Side-chain changes in a minibinder against an archaeal hydrolase

The target is an archaeal L-2-amino-thiazoline-4-carboxylic acid hydrolase, or possibly one domain of it: MTEVPDIPLDQIQQRVVAMWMGSFYGSSGYVARKLGKKGLREFQDIGARQVAATFKQLGLDEPESVAMAIATNDKNLFGSQVEVAEGDGFVEIRRLRCGQMGGAKSFARVGASLIAKEHCKTCIESHWQKVFSELKMELQVEHTDEGCIMRISKQKA

The starting design is a minibinder of 65 residues: GMTPPAKEEAGFVLRLAAKETDPNEKSILRTFAMLIMAGGMPRPEAQRMLAEALAEWDGVLRRAQ

Backbone model:
């Protein structure tokens, strides 16, 4: 009987990042080519709505609980080095090293350099900004060389 | 079952995949749709769906070589 070896966690996370980013950007590119910018916007809106609905279904409707869920996913699925810090009326997700930024570099083949260059803008503007809007939360982002800082608070009435 | 927004997003992508004849493009779309569906399913169904997504994506990687 031959024992099947374990795969190191970082290799599992690299496979997950590659599959997620490859299929997400591949599908987004397809939608843009076939349905234009209007179709891509609808695709992005649907995706953000789905994520927000999942958080609501899980009872995650406060900035702190949403931030922890996002950070937990980043750390475990994408291998990010991430911290969550609470402040006066806000919470910050501090991606000291973002696993998705690392994964974006693996798309250095034909067309991949655009993904690496545009990923952080797409991540914030086309996804998280829309998700937090659905959750009635404000988002401010500082981009850094290896990640970002997401500051999240409740929207004022 | 799946959440309504997951059904909507996955359905949108799967309708595109059904019309696509290029096997690589079709598999990319199917992989993404499977990941969306998995995110909207209870854990046992999600695990089966993830296994299928990995198999579909492995086909994409093989065709890219």
């Amino acid at each position: 009987m031959t024992e099947v070896p374990d795969i190191p966690l970082d290799q599992i996370q690299q496979r997950v990042v590659a599959m997620w980013m490859g299929s997400f950007y591949g599908s987004s590119g397809y939608v843009a080519r076939k349905l234009g910018k209007k179709g891509l916007r609808e695709f992005q809106d649907i995706g953000a709505r789905q994520v927000a609905a999942t958080f609501k279904q899980l009872g995650l409707d406060e900035p702190e609980s949403v931030a922890m869920a996002i950070a937990t996913n980043d750390k475990n699925l994408f291998g990010s080095q991430v911290e969550v810090a609470e402040g006066d009326g806000f919470v910050e997700i501090r991606r000291l090293r973002c696993g998705q930024m690392g994964g974006a570099k693996s798309f250095a083949r034909v067309g991949a350099s655009l993904i690496a260059k545009e990923h952080c803008k797409t991540c914030i503007e086309s996804h998280w900004q829309k998700v937090f809007s659905e959750l009635k939360m404000e988002l401010q982002v500082e981009h850094t060389d290896e990640g970002c800082i997401m500051r999240i608070s409740k929207q004022k009435a | 079952g799946m959440t309504p927004p997951a059904k909507e997003e996955a359905g949108f992508v799967l309708r595109l995949a059904a019309k696509e004849t290029d096997p690589n493009e079709k598999s990319i779309l199917r992989t993404f749709a499977m990941l969306i569906m998995a995110g909207g399913m209870p854990r046992p169904e999600a695990q089966r769906m993830l296994a299928e997504a990995l198999a579909e994506w492995d086909g994409v990687l093989r065709r890219a070589q």

The site is a helical surface of the target, and the binder meets it with three helices of its own. The first lies against target Phe43, Ile46, Arg49, Gln50 and Ala53. The second follows the stretch from target Met19 to Arg33, where the aromatic Trp20, Phe24 and Tyr30 are interspersed with the small Gly22, Ser23, Gly26 and Ser27. The third covers the Met19 end of that stretch.

All structures here are computed, as is every judgment that binding rises, falls or holds; nothing is measured. Each variant makes two swaps in the reference, meaning the best design so far, which at first is the starting design. Swapped residues always belong to the binder.

Variant 1. Glu8→Phe replaces an acid in helix 1 that forms a salt bridge with target Arg49, and Trp57→Lys replaces a ring in helix 3 that covers target Met19, Gly22 and Ser23. The pair is predicted to be very damaging. The model finds no reliable placement for the binder, so new contacts cannot be read. Losing either the charge pair or the broad indole surface could be responsible.

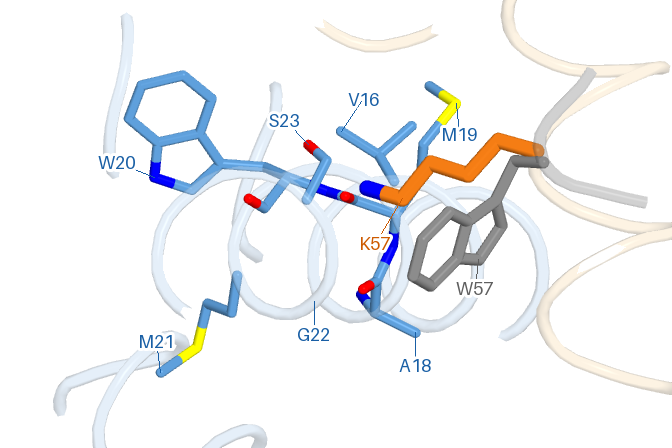
Trp57→Lys overlaid on the reference pose near target Met19, Gly22 and Ser23, with the old side chain gray, the new one orange and the target residues blue. The close-ups each come from a single predicted structure, whose polar contacts are dashed; the text counts only contacts that most of the models share.

Variant 2. Phe32→Ile and Gly39→Asn both fall in helix 2. Phe32 sits among target Trp20, Ser23, Phe24, Ser27 and Phe43, whereas Gly39 has no lasting contact. Computed binding goes down sharply, and the bound arrangement becomes uncertain. Isoleucine is hydrophobic but shorter and branched near the backbone, so it probably cannot fill a space suited to a ring. The asparagine may also contribute.

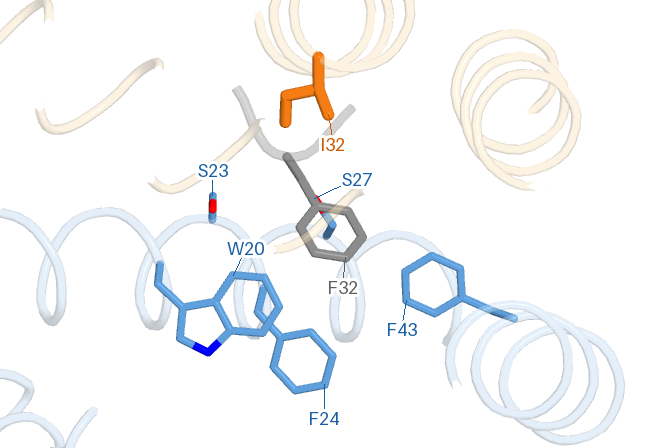
Phe32→Ile on the reference pose, among target Trp20, Ser23, Phe24, Ser27 and Phe43.

Variant 3. Gly39→Tyr adds a ring at a position with no regular partner on the target, while Trp57→His shrinks the ring lying over target Met19, Gly22 and Ser23. By the model, this design is much less likely to bind, and it has no dependable pose. Histidine is smaller and more polar than tryptophan and may cover the patch poorly, although new bulk at position 39 is another possible cause.

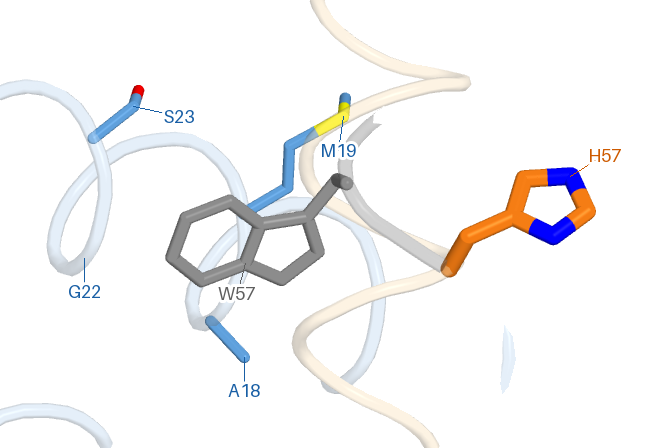
Trp57→His on the reference pose, beside target Ala18, Met19, Gly22 and Ser23.

Variant 4. Glu20→Leu changes a loop residue that rests against target Tyr30 and hydrogen-bonds to it. Glu25→Asp shortens a helix 2 residue that touches the same tyrosine and pairs with target Arg33. Together they are predicted to destabilize the complex greatly, leaving its geometry unresolved. A leucine side chain cannot make the hydrogen bond, and aspartate, though still negative, may fall short of the arginine.

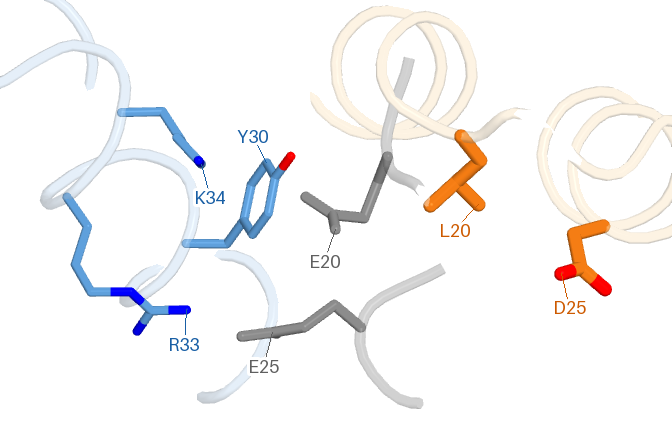
Glu20→Leu and Glu25→Asp on the reference pose, with target Tyr30, Arg33 and Lys34.

Variant 5. Ile28→His alters a residue lying against target Ser23 and Gly26, and Gly39→His alters one without a consistent contact. The predicted loss of binding is large, and no trustworthy pose emerges. Because glycine has no side chain, a partner can approach the target helix closely here. A polar, rigid imidazole plausibly fits that surface less well than isoleucine, but the effects of the two histidines cannot be separated.

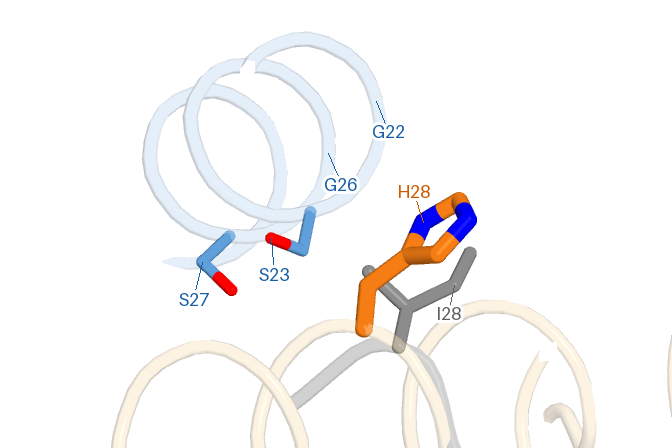
Ile28→His on the reference pose, facing target Gly22, Ser23, Gly26 and Ser27.

Variant 6. Ala6→Gln lengthens a helix 1 residue that only grazes target Gln50, and Glu25→Val replaces the acid next to target Tyr30 and Arg33. This combination is predicted to be highly damaging, and the model cannot settle where the binder sits. Valine cannot form the salt bridge and is a poorer helix former. Taken with variant 4, this suggests that position 25 benefits from both charge and reach.

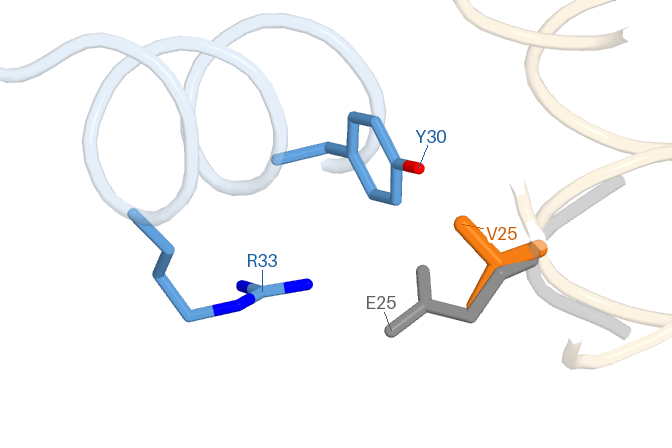
Glu25→Val on the reference pose, next to target Tyr30 and Arg33.

Variant 7. Thr31→Arg in helix 2 and Leu54→Phe in helix 3 enlarge two residues that meet target Met19; Thr31 also touches target Ser23. Computed binding falls steeply, with no credible structure to inspect. Crowding is a reasonable guess, since binder Leu35 and Trp57 already gather around the same methionine. Arginine would also bring a charge into this largely nonpolar cluster.

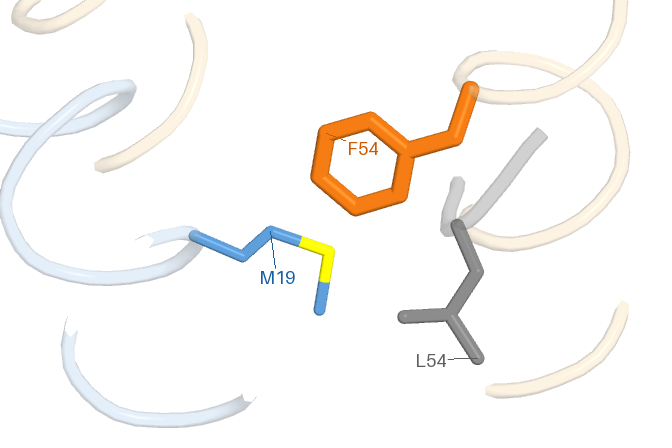
Leu54→Phe on the reference pose, beside target Met19.

Variant 8. Pro5→Tyr and Ala6→Ser change the beginning of helix 1, where Pro5 rests on target Gln50 and Ala53 and Ala6 brushes that glutamine. The model rates this binder far less likely to bind and gives it no definite position. Proline is compact and suits the first turn of a helix, and alanine favors helix more than serine does, so the swaps may disturb both local structure and fit.

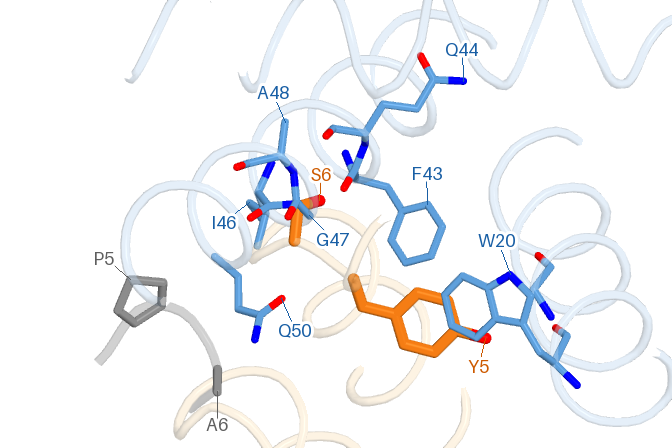
Pro5→Tyr and Ala6→Ser on the reference pose, with target residues including Phe43, Ile46, Gly47 and Gln50.

Variant 9. Leu16→Ala trims a helix 1 residue in light contact with target Tyr30, Val31 and Leu35. Ile36→Thr changes a helix 2 residue with no persistent target contact. The swaps are predicted to destabilize the complex severely, and the binding mode is left undefined. Such faint contacts do not explain so large an effect. Both swaps remove hydrophobic bulk, which may be needed to hold the binder's own helices together.

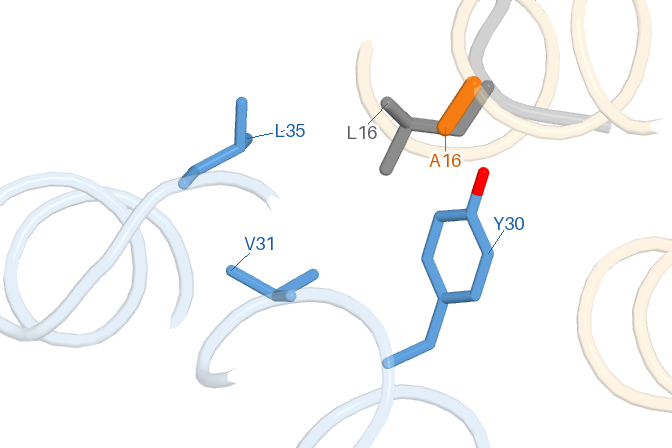
Leu16→Ala near target Tyr30, Val31 and Leu35.

Variant 10. Leu16→Arg puts a charge where leucine skims target Tyr30, Val31 and Leu35, and Trp57→Ile puts an aliphatic group where the indole meets target Met19, Gly22 and Ser23. Computed binding drops a long way, and the pose is unreliable. Lysine, histidine and isoleucine at position 57 all accompany large predicted losses. That points toward a need for a broad ring, although each comes with a second swap that could be harmful itself.

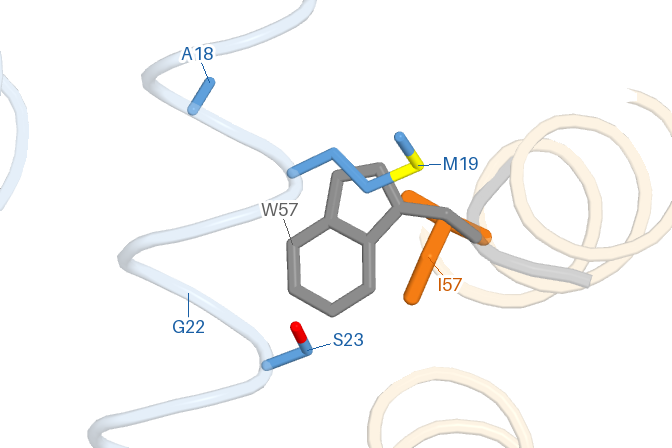
Trp57→Ile on the reference pose, over target Ala18, Met19, Gly22 and Ser23.

Variant 11. Thr31→Val exchanges a hydroxyl for a methyl group against target Met19 and Ser23. Ala64→Leu enlarges a residue at the end of helix 3 that has no regular target contact. The pair is predicted to be advantageous, and this design becomes the reference. Val31 keeps the same partners, and Leu64 stays off the interface. Elsewhere, binder Thr3 gains contact with target Ala53, binder Pro5 reaches target Arg49, and binder Glu9 hydrogen-bonds to target Gln50. Valine plausibly suits the nonpolar methionine while preserving threonine's shape, but an indirect effect of Leu64 cannot be excluded.

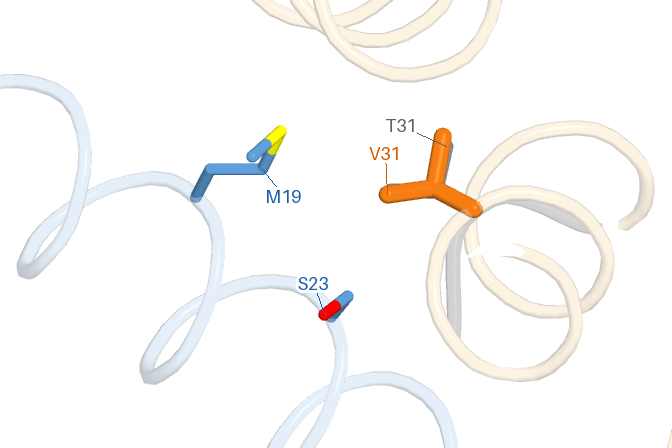
Thr31→Val against target Met19 and Ser23.

Variant 12. Glu9→Tyr replaces the helix 1 residue that touches target Ile46 and hydrogen-bonds to target Gln50. Phe32→Tyr adds a hydroxyl to the ring among target Trp20, Ser23, Phe24, Ser27 and Phe43. Computed binding goes up, and both tyrosines join Val31 and Leu64 in the reference. Tyr9 gives up the hydrogen bond but lies along target Phe43, Ile46, Gly47 and Gln50, while Tyr32 keeps its neighbors except target Trp20. Binder Leu54 gains target Arg15, whereas binder Phe12 loses target Val31 and binder Val13 loses target Phe43. A likely source of the gain is Tyr9 covering the space beside the target glycine, though neither swap is tested alone.

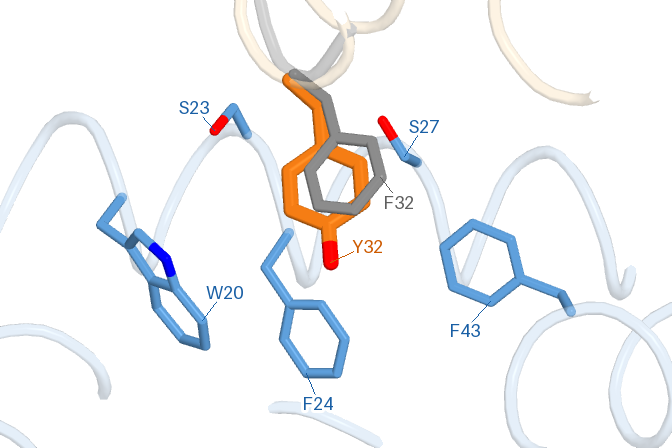
Phe32→Tyr among target Trp20, Ser23, Phe24, Ser27 and Phe43.

Variant 13. Glu8→Tyr replaces the acid that pairs with target Arg49 and leans on target Ile46. Leu35→Ile moves the branch point of a helix 2 side chain against target Met19 and Trp20. The result is much less likely to bind, by the model. Ile35 retains both partners, and Tyr8 still meets target Ile46 but forms no salt bridge. Binder Thr3, Pro5 and Phe12 lose target Ala53, Arg49 and Leu35, respectively. With the losses clustered in and near helix 1, the missing charge pair is the likelier cause, although isoleucine may also fit less well.

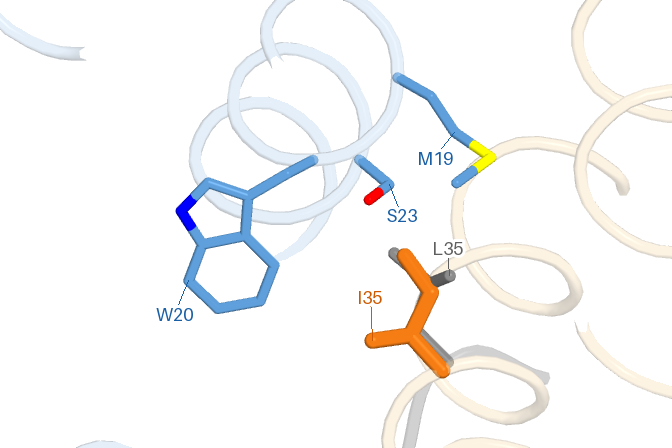
Leu35→Ile beside target Met19, Trp20 and Ser23.

Variant 14. Thr3→Met lengthens a residue in the opening loop that touches target Ala53 and Gln57, and Ile28→Thr puts a smaller, polar group against target Ser23 and Gly26. The swaps are predicted to be strongly damaging, and the model offers no convincing complex. As in variant 5, added polarity at position 28 may spoil a close nonpolar fit. Methionine could also be too long for its place at the edge of the site.

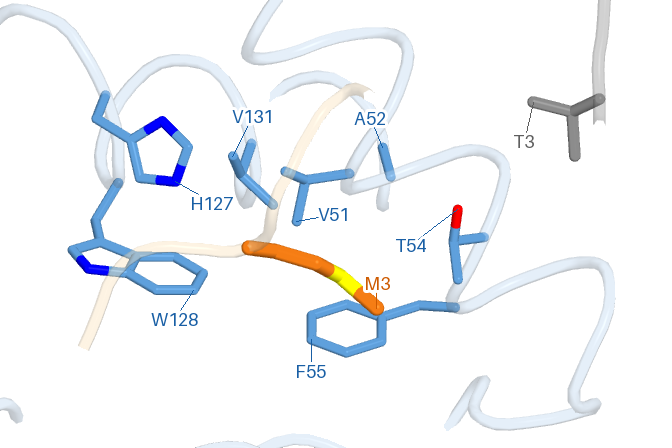
Thr3→Met on the reference pose, with target residues including Val51, Ala52, Thr54 and Phe55.

Variant 15. Phe12→Tyr adds a hydroxyl to a helix 1 ring surrounded by target Leu35, Glu42, Phe43 and Ile46, while Leu64→Met changes a residue outside the interface. The pair is predicted to destabilize the complex. Tyr12 holds only target Phe43 and Ile46, and Met64 finds no lasting partner. Binder Thr3, Pro5 and Glu8 also lose their close fit with target Ala53, Arg49 and Ile46, respectively. The hydroxyl may be hard to accommodate here and may nudge helix 1 out of place.

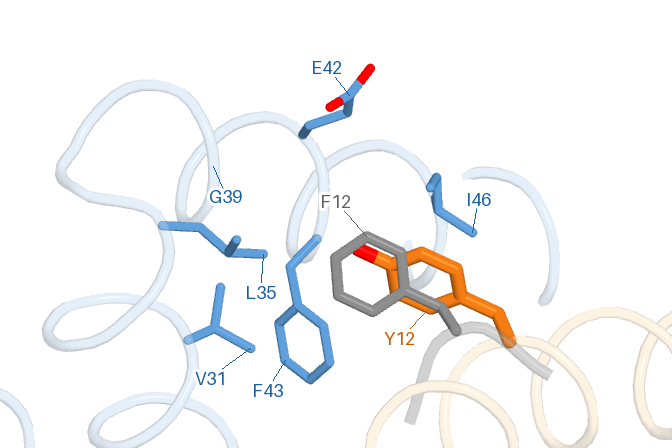
Phe12→Tyr with target Val31, Leu35, Gly39, Glu42, Phe43 and Ile46.

Variant 16. Gly1→Gln adds a side chain at the binder's first residue, which has only glancing contact with target Gln57. Leu29→Thr shortens a helix 2 residue nestled against target Ser27 and Tyr30. Computed binding goes down heavily, and the placement is too uncertain to give new contacts. Threonine offers less nonpolar surface to the tyrosine ring and favors helix less, which makes it the more plausible cause.

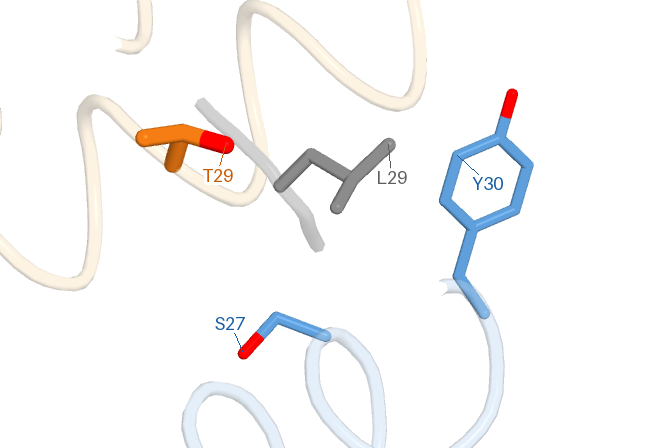
Leu29→Thr next to target Ser27 and Tyr30.

Variant 17. Met34→Lys and Gly40→Ser change two helix 2 positions, neither of which touches the target consistently. The swaps are predicted to be tolerated, with binding about unchanged, and they are not carried forward. Lys34 still has no regular partner, and Ser40 just brushes target Thr54. These positions probably accept polar side chains because they contribute little to the interface.

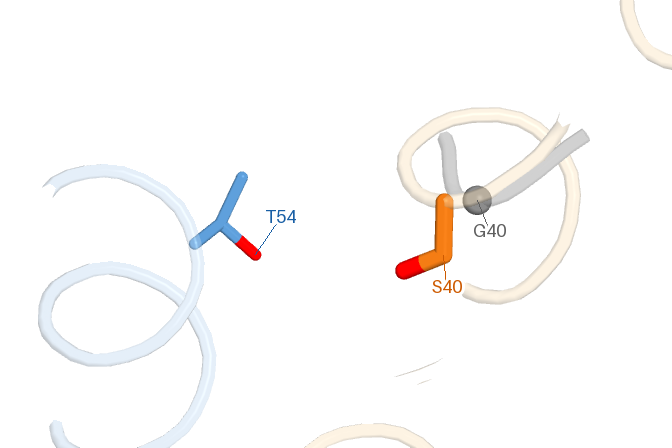
Gly40→Ser near target Thr54.

Variant 18. Glu8→Asp shortens the acid that meets target Ile46 and Arg49, and Tyr32→Phe restores the original ring beside target Ser23, Phe24, Ser27 and Phe43. The model finds this design less likely to bind. Asp8 loses the salt bridge and keeps only marginal contact with target Ile46. Phe32 recovers target Trp20 and binder Val13 recovers target Phe43, while binder Leu54 loses target Arg15. Aspartate appears too short to reach the arginine, consistent with the predicted losses whenever Glu8 is replaced, but removing the hydroxyl at position 32 may matter too.

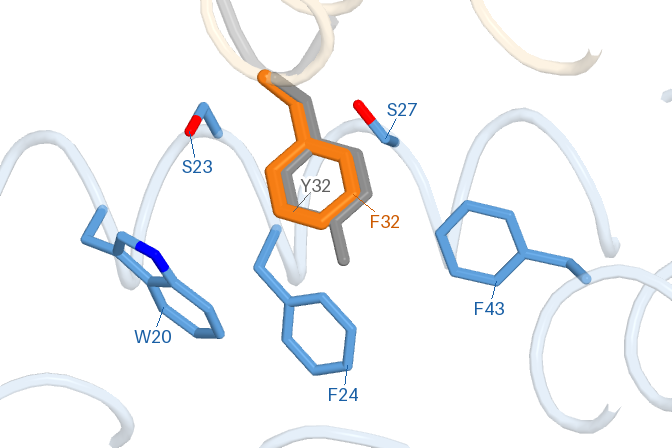
Tyr32→Phe among target Trp20, Ser23, Phe24, Ser27 and Phe43.

The best design overall is variant 12, which carries Glu9→Tyr, Thr31→Val, Phe32→Tyr and Ala64→Leu. It is predicted to bind far better than the starting design, and the model is confident of its interface.

Its sequence is: GMTPPAKEYAGFVLRLAAKETDPNEKSILRVYAMLIMAGGMPRPEAQRMLAEALAEWDGVLRRLQ

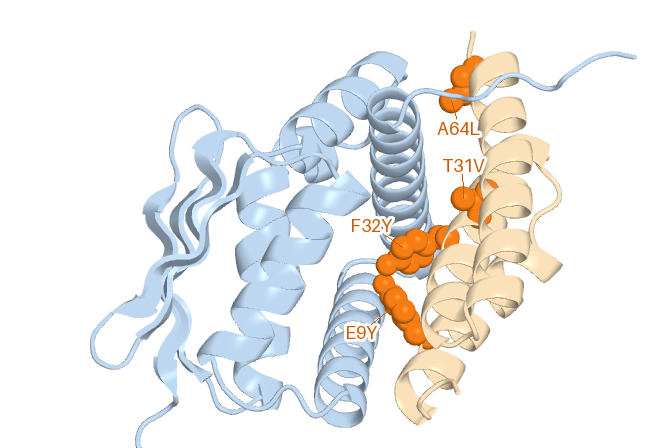
The whole final complex, with the target pale blue, the binder pale orange and the side chains that differ from the start shown as orange spheres.

Because the swaps come in pairs, the preferences of single positions remain inferences. In binder helix 1, the predictions favor a glutamate at position 8, long enough to reach target Arg49, with tyrosine at 9 and phenylalanine at 12 against target Phe43 and Ile46. The compact binder residues Thr3 and Pro5 cover the edge near target Ala53. Around target Tyr30, the favored arrangement has binder leucines at 16 and 29, a hydrogen bond from binder Glu20, and binder Glu25 extending to target Arg33.

In the center, the predictions favor an aromatic ring at binder position 32, tyrosine in the best design, flanked by the aliphatic Ile28, Val31 and Leu35. Binder Leu54 and the broad ring of Trp57 complete the cover over target Met19. Binder positions 34 and 40 appear to have room for polar residues. The predictions argue against shortening or removing the salt-bridging glutamates, giving up the rings at 32 and 57, making positions 12, 28 or 29 more polar, and adding charge or bulk around target Met19.